A binder for this site had to cover a mixed surface, where nonpolar side chains lay among charged ones and helices gave way to loops. Burying such a surface means fitting its greasy parts while offsetting the cost of stripping water from its polar ones. The target was a helix-turn-helix transcriptional regulator from Gammaproteobacteria, and the binder was a helical miniprotein of 86 residues. All structures and outcomes here were computed predictions, not measurements.

Target sequence: MGKITQGEALRKLRVEVLGLKQDEYAKLVSVSRKTLSDVENNRGNYSADIINKIFKPFGLQTGLVPISKSLIASLFS

Starting binder: SELIAEIMELMIELFRIIARYHPEKRIEFLLRLQEFAENEEATEEEVRRAVRDRLDEMGGIPEEIKERIIDLFVRIVQLLRRLRNQ

The two are predicted to dock like this:
């Protein structure tokens, strides 16, 4: 497995799985294009709400069901 | 995490193969992954059969490629189910 950042993985999923431009994907997940760009380029920190919105199309969000805080912490370790 | 990272890598590999043969079906297969992840009643063999039947219906895919798609699909479903249940 190669080492890639969370933002790089997101960009690959957006492009390769969905074939969507940033603005199209941002509309799909209800975030601004600027926010999506920042997440893909690892700029800044984001709320769990933003992260869950962005990863929802791939089933990777942690807030779908009452997911424990320990699971959320493991995603960022 | 390792689980999330593994799922992402497998999805990228799976969807690169789908895009090579039937790029227009990428959304369908993504939705199908979610359906099987949510419906844990389907066994691994039932998932394999469902995916194989759909690939046969689509046509134009070499047999060895169908087997690779099926293996990737099943593995991703297993991991998504684990993620949902943790």
């Amino acid at each position: 497995m190669g080492k890639i950042t969370q933002g790089e993985a997101l960009r690959k999923l957006r492009v390769e799985v969905l074939g969507l431009k940033q603005d199209e994907y941002a509309k799909l997940v209800s975030v601004s294009r600027k926010t999506l760009s920042d997440v893909e380029n690892n700029r800044g920190n984001y709320s769990a709400d933003i992260i869950n919105k962005i990863f929802k199309p791939f089933g990777l969000q942690t807030g779908l069901v009452p997911i424990s805080k320990s699971l959320i912490a493991s995603l960022f370790s | 995490s390792e689980l999330i990272a593994e799922i992402m890598e497998l999805m990228i590999e799976l969807f690169r193969i789908i895009a090579r043969y039937h790029p227009e079906k990428r959304i369908e297969f993504l939705l199908r992954l979610q359906e099987f992840a949510e419906n844990e009643e389907a066994t691994e063999e039932e998932v394999r059969r469902a995916v194989r039947d759909r690939l046969d219906e689509m046509g134009g895919i070499p047999e060895e490629i169908k087997e690779r798609i099926i293996d990737l699909f099943v593995r991703i479903v297993q991991l998504l189910r684990r993620l949902r249940n943790q």

In the starting model, binder helix 1 laid Ile4, Ile7, Met8, Met11, Ile12 and Phe15 across a target patch that included Leu13, Val17, Phe55, Phe58 and Leu60. Helices 2 and 4 supplied further contacts. Each mutant was made from the running best and compared with it.

## Mutant 1: Ile4→Arg

Ile4→Arg was predicted to boost binding greatly. In binder helix 1, isoleucine had rested against target Leu60 and Leu75. Arginine lay along target Phe55 and Leu60 and hydrogen-bonded to the Leu60 backbone, while binder Gln34 gained a bond to the backbone of target Pro57. Arginine probably suited this spot because its long stem can cover nonpolar groups while its tip donates hydrogen bonds. This mutant became the running best.

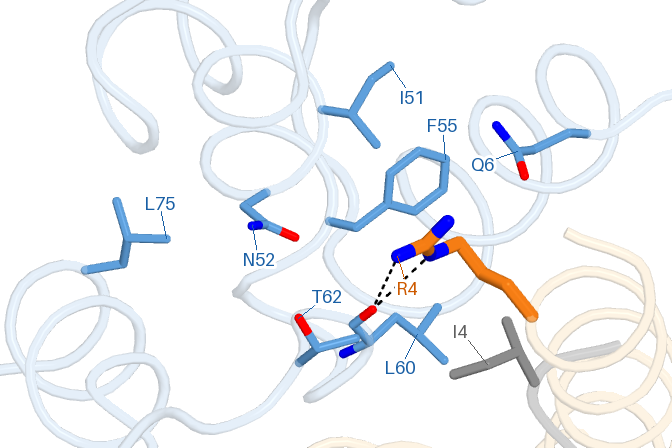
Binder Ile4→Arg, with the old side chain in gray, the new one in orange, and target residues including Phe55, Leu60 and Leu75 in blue. In every panel, a dashed line is a polar contact in that particular model; the description keeps to bonds found in a majority of the models.

## Mutant 2: Leu30→Asn

Predicted binding improved with Leu30→Asn. The leucine, in binder helix 2, had touched target Phe58. Asparagine instead met target Val17 and Leu18 and formed a hydrogen bond to the backbone of Pro57. A small amide can satisfy an exposed loop carbonyl as leucine cannot, which may explain the gain. The mutation was carried forward.

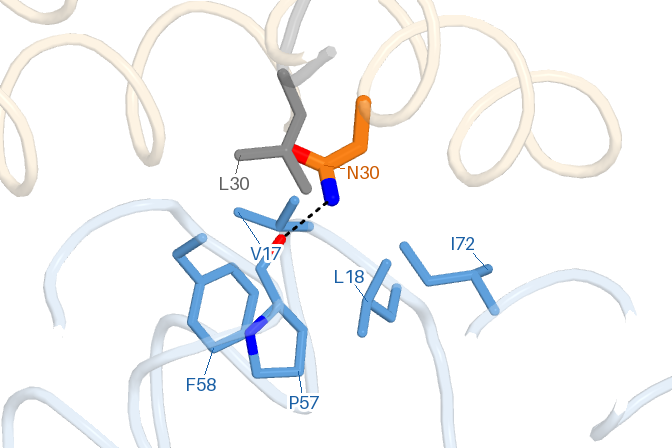
Binder Leu30→Asn beside target Val17, Leu18, Pro57 and Phe58.

## Mutant 3: Ala5→Leu

Ala5→Leu was predicted to improve binding. Alanine in binder helix 1 had made no lasting contact, whereas leucine reached target Lys3. The binder also shifted, bringing its Arg4 against target Gln6 and Phe55 and its Met8 against Gln6. The benefit may have come from this reseating as much as from the leucine's own contact. The mutation joined the running best.

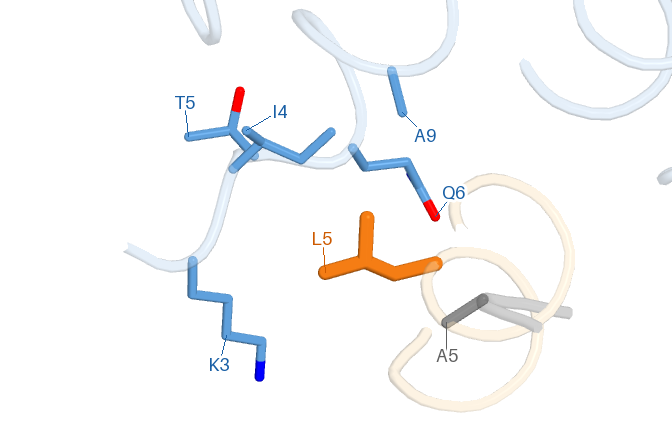
Binder Ala5→Leu near target Lys3, Ile4 and Gln6.

## Mutant 4: Leu80→Gln

Leu80→Gln left predicted binding essentially unchanged. Leucine in binder helix 4 had only grazed target Phe58, Gly59 and Leu60. Glutamine contacted Gly59 and hydrogen-bonded to the Phe58 backbone, but that bond may have done no more than repay the cost of dehydrating the amide. Leucine was retained.

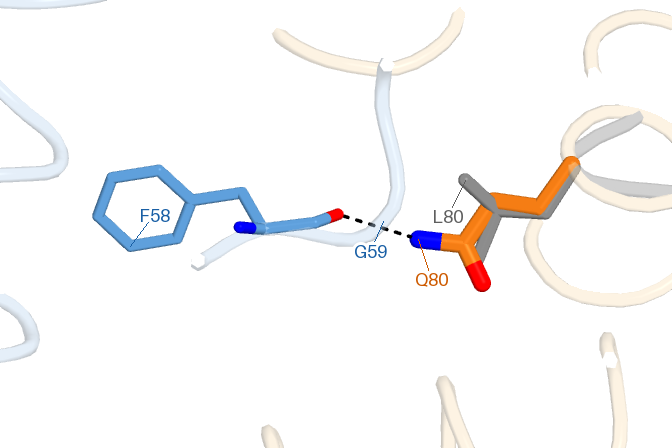
Binder Leu80→Gln by target Phe58 and Gly59, with the old binder laid onto the new pose.

## Mutant 5: Gln34→Asn

Shortening a helix 2 side chain by Gln34→Asn had little effect on predicted binding. Glutamine had bonded to the backbone of target Pro57 and leaned on Phe58 and Gly59. Asparagine gave up that packing but bonded to the backbones of both Pro57 and Gly59, apparently an even exchange. The running best kept glutamine.

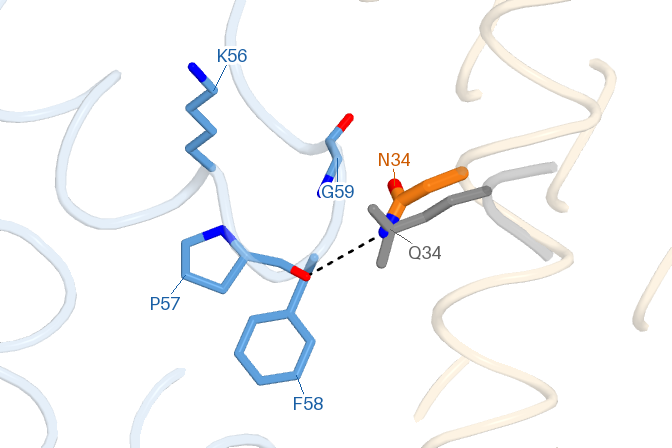
Binder Gln34→Asn alongside target Pro57, Phe58 and Gly59.

## Mutant 6: Arg16→Glu

The charge reversal Arg16→Glu was predicted neither to improve nor to impair binding appreciably. Arginine in binder helix 1 had formed a salt bridge with target Glu16 while sitting near the like charge of target Lys12. Glutamate lost the bridge and faced the like charge of target Glu16 instead. With opposite charges side by side on the target, neither sign seemed to hold an advantage. Arginine stayed.

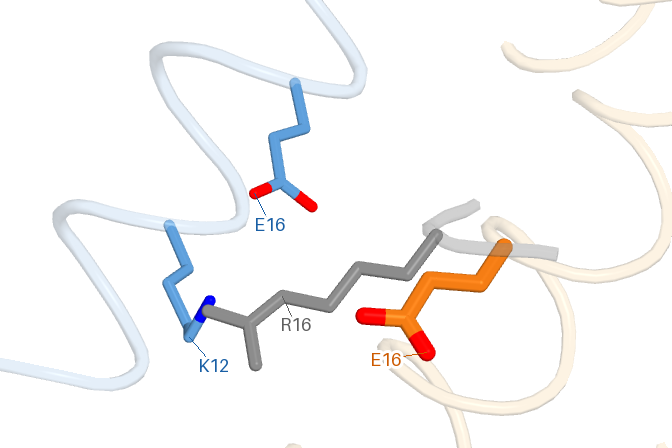
Binder Arg16→Glu opposite target Lys12 and Glu16.

## Mutant 7: Leu80→Arg

Leu80→Arg was predicted to diminish binding sharply. Replacing the lightly engaged leucine, arginine touched target Gly59 and bonded to the Phe58 backbone, just as glutamine had done harmlessly, so these contacts did not explain the loss. Elsewhere, binder Gln34 lost its packing with target Phe58 and Gly59, and binder Met11 left target Leu13. The larger, charged side chain may have unsettled the neighboring interface. It was not adopted.

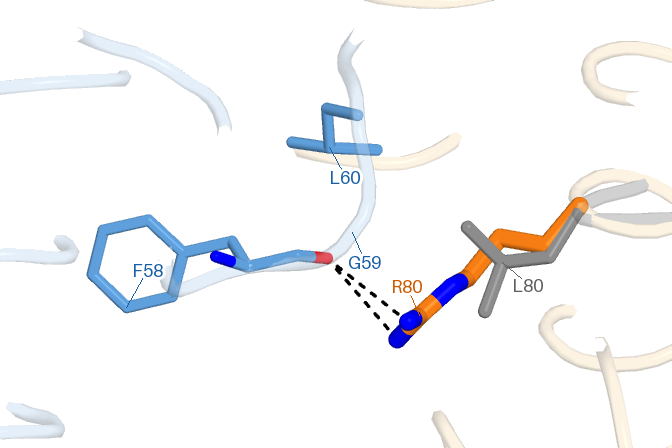
Binder Leu80→Arg by target Phe58, Gly59 and Leu60, with the old binder laid onto the new pose.

## Mutant 8: Arg4→Asn/Leu83→Phe/Arg84→His

Together, Arg4→Asn/Leu83→Phe/Arg84→His were predicted to impair binding severely. Binder Arg4 had by now been bonding to target Gln6 as well as the Leu60 backbone, and covering Phe55; the short asparagine merely brushed Leu60. In helix 4, Phe83 kept target Leu60 but traded Thr62 for Gln61. His84 bonded to the backbone of target Gly59, replacing a main-chain bond to Gly63. Losing Arg4 was a plausible cause, though the three effects could not be separated. None was kept.

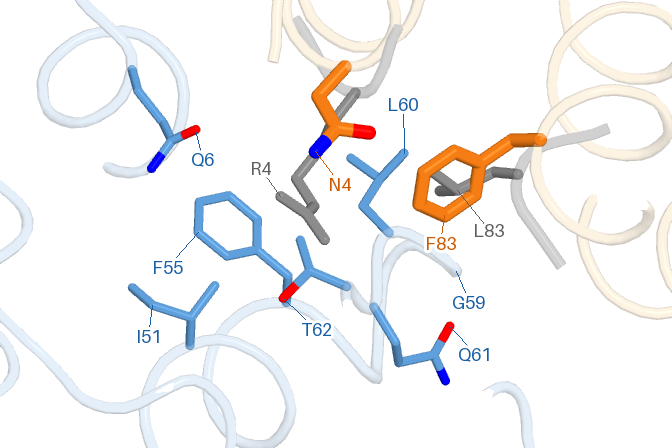
Binder Arg4→Asn and Leu83→Phe among target Gln6, Phe55, Leu60, Gln61 and Thr62.

## Mutant 9: Arg4→Tyr/Phe15→Trp/Gln34→Glu

A large fall in predicted binding followed Arg4→Tyr/Phe15→Trp/Gln34→Glu. The mutant could not be placed reliably on the target, so its contacts were unknown. The original side chains had engaged target Gln6, Phe55 and Leu60 (Arg4), Val17 (Phe15), and the Pro57–Gly59 loop (Gln34). Bulkier rings might have fitted poorly, and a charged glutamate cannot donate a hydrogen bond as glutamine does, but no single mutation could be blamed. The running best stood.

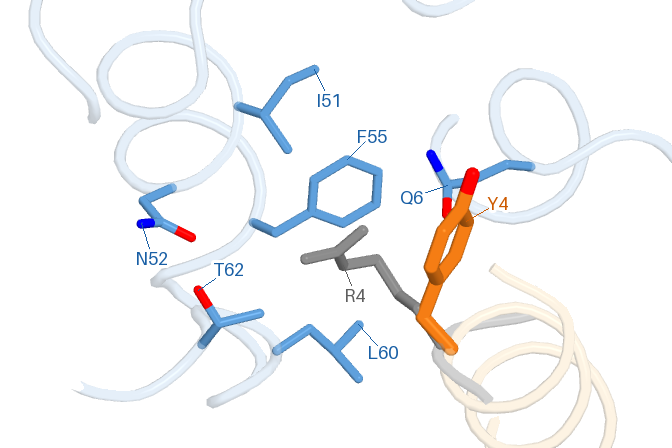
Binder Arg4→Tyr near target Gln6, Phe55 and Leu60, with the mutant laid onto the earlier design's pose.

## Mutant 10: Leu83→Lys

Leu83→Lys was predicted to diminish binding. Leucine in binder helix 4 had sat against target Leu60 and Thr62, and lysine kept only Leu60. A flexible chain with a charged tip was probably a poorer cover for this surface than a compact hydrocarbon. Leucine remained.

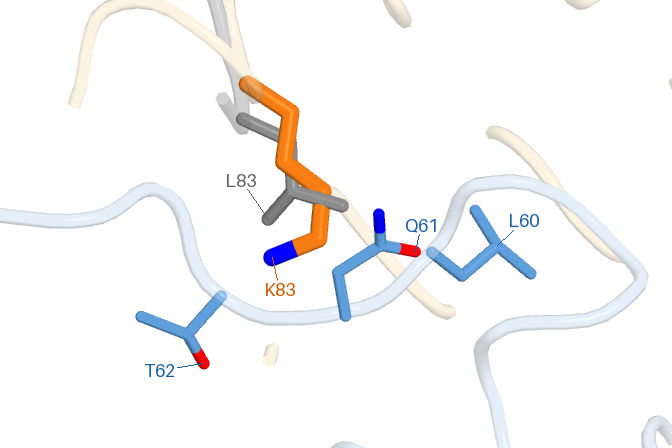
Binder Leu83→Lys next to target Leu60, Gln61 and Thr62.

## Mutant 11: Arg4→Trp

With Arg4→Trp alone, predicted binding was greatly impaired. Tryptophan still covered target Phe55 and Leu60 and added Ala9, but it made neither of arginine's hydrogen bonds, to Gln6 and the Leu60 backbone. Binder Gln34 also lost its bond to target Pro57. Nonpolar bulk evidently did not substitute for a polar tip at the right reach, and arginine was kept.

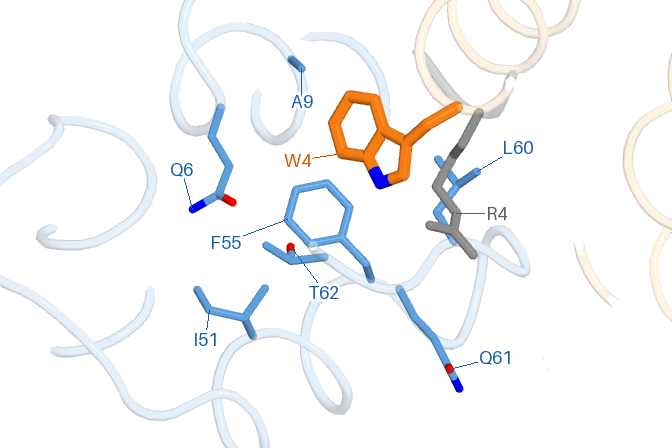
Binder Arg4→Trp amid target Gln6, Ala9, Phe55 and Leu60.

## Mutant 12: Glu9→Leu/Ile27→Arg/Asn85→His

The combination Glu9→Leu/Ile27→Arg/Asn85→His was predicted to boost binding. In binder helix 1, Leu9 settled against target Ile4, which glutamate had only skimmed. In helix 2, Ile27 had been marginally in touch with target Val17 and Leu18, whereas Arg27 lay against Leu18 and bonded to its backbone. In helix 4, His85 reached target Val65, where asparagine had no stable partner. Each added contact at the rim of the site, and this mutant could not apportion the credit. All three entered the running best.

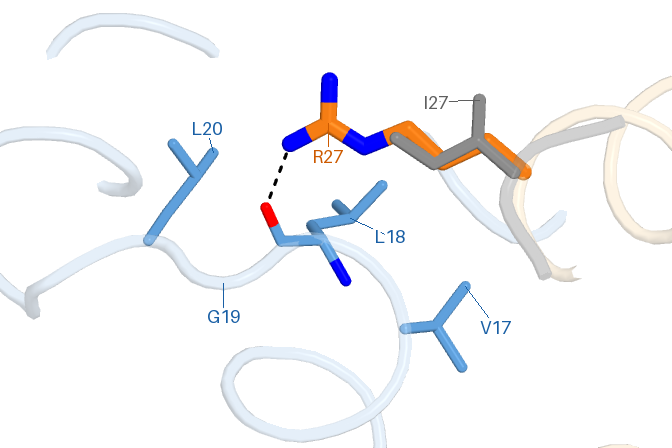
Binder Ile27→Arg beside target Val17, Leu18 and Gly19.

## Mutant 13: Arg4→Glu

Arg4→Glu was predicted to impair binding markedly. Glutamate lost arginine's hydrogen bonds and its cover of target Phe55, making only fleeting contact with Leu60, Thr62, Gly63 and Val65. The binder shifted, and its Ser1, Met8 and Leu9 lost contacts with target Gln6 or Ile4. A shorter, acidic side chain cannot donate to a backbone carbonyl, which likely contributed. The mutation was discarded.

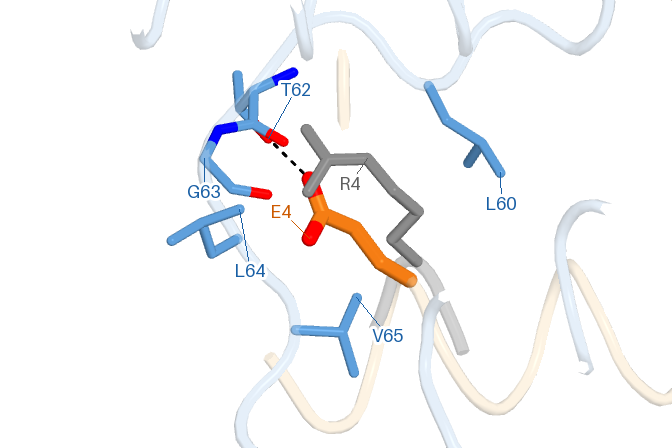
Binder Arg4→Glu near target Leu60, Thr62, Gly63 and Val65, with the old binder laid onto the new pose.

## Mutant 14: Phe15→Glu

Predicted binding diminished with Phe15→Glu. The ring in binder helix 1 had covered target Leu13 and Val17. Glutamate kept Val17, lost Leu13 and pressed against target Glu16. Reduced nonpolar burial and repulsion between the carboxylates probably both mattered. Phenylalanine was retained.

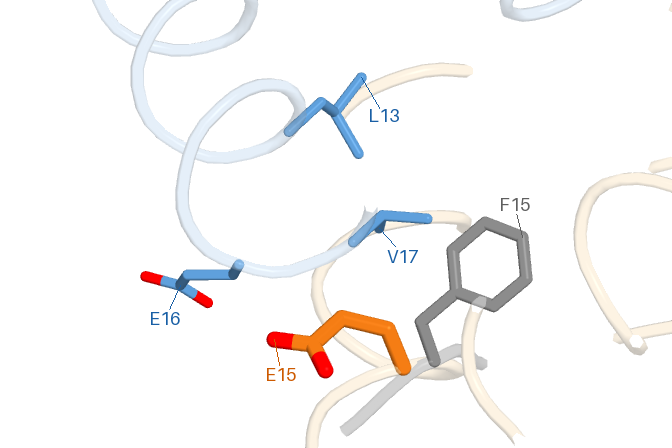
Binder Phe15→Glu facing target Leu13, Glu16 and Val17.

## Mutant 15: Met8→Val

Met8→Val was predicted to impair binding. From binder helix 1, methionine had extended among target Gln6, Ala9, Leu13, Phe55 and Leu60; valine reached only Ala9 and Leu13. The binder moved, and its Ser1 and Arg4 lost their hydrogen bonds to target Gln6. The short, branched side chain seemed unable to fill the same space, and it was not carried forward.

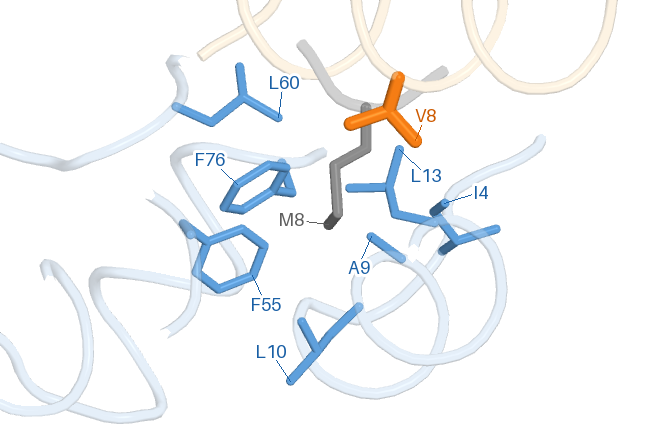
Binder Met8→Val among target Ala9, Leu13, Phe55 and Leu60.

## Mutant 16: His85→Asn

The reversion His85→Asn made no appreciable difference to predicted binding. It removed the contact between binder residue 85 and target Val65, which therefore appeared dispensable. The gain in mutant 12 thus probably came from Leu9, Arg27 or both. Histidine stayed in the running best.

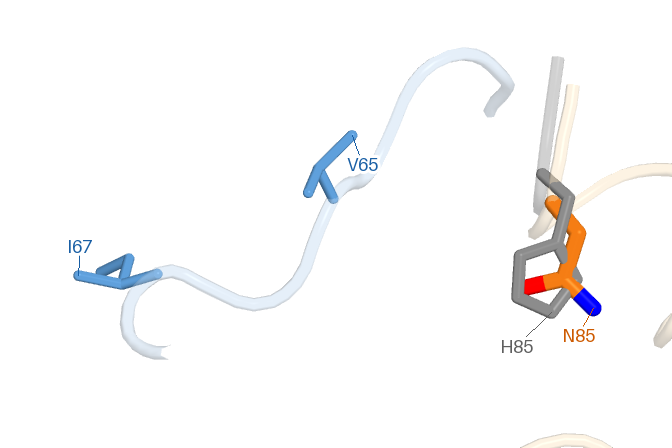
Binder His85→Asn near target Val65 and Ile67.

## Mutant 17: Met8→Ile

For Met8→Ile, the prediction was greatly diminished binding. Isoleucine held target Ala9, Leu13 and Leu60 but missed Gln6 and Phe55, and binder Ser1 and Arg4 again lost their bonds to Gln6. Both isoleucine and valine branch close to the backbone, suggesting that methionine's slender, flexible reach mattered here. The contacts did not explain why isoleucine fared worse than valine. Methionine was kept.

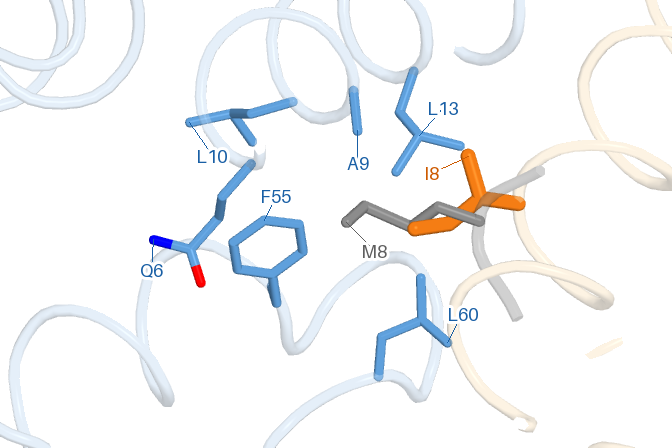
Binder Met8→Ile among target Gln6, Ala9, Leu13, Phe55 and Leu60.

## The overall best and the target's preferences

The best design was mutant 12, which differed from the start by Ile4→Arg/Ala5→Leu/Glu9→Leu/Ile27→Arg/Leu30→Asn/Asn85→His. It was predicted to bind far better than the starting design, with a confidently modelled interface.

Final binder: SELRLEIMLLMIELFRIIARYHPEKRREFNLRLQEFAENEEATEEEVRRAVRDRLDEMGGIPEEIKERIIDLFVRIVQLLRRLRHQ

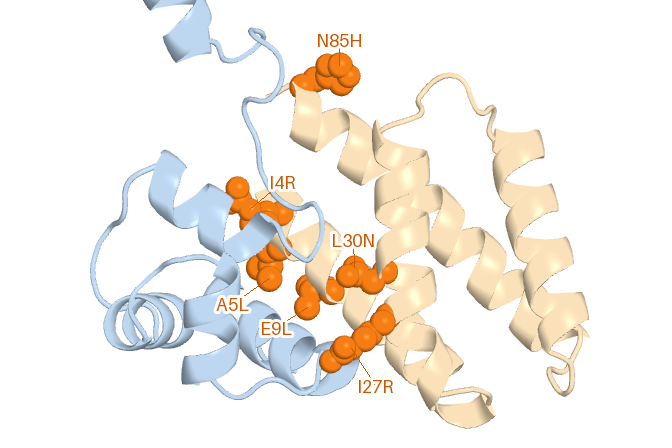
The whole final complex, with the target in pale blue, the binder in pale orange, and side chains that differ from the start as orange spheres.

The predictions favored a nonpolar core bordered by hydrogen bonds to the target's backbone. Binder positions 4 and 8 carried much of the interface. Position 4 called for arginine, covering target Phe55 and Leu60 while bonding to Gln6 and the Leu60 backbone, and position 8 for a long, unbranched methionine. Nonpolar Phe15 and Leu83 were preferred over target Leu13/Val17 and Leu60/Thr62, respectively. Binder Ile7, Met11 and Ile12 completed the core but were never varied.

Around that core, the predictions favored amides at binder positions 30 and 34, facing the backbone of target Pro57, and leucine at position 5. Leu9 and Arg27 were supported only jointly. The substitutions tried at positions 16 and 85 mattered little, and an added backbone bond from position 80 brought no benefit. The changes to avoid, by these predictions, were tryptophan or glutamate at position 4, valine or isoleucine at 8, glutamate at 15, arginine at 80 and lysine at 83.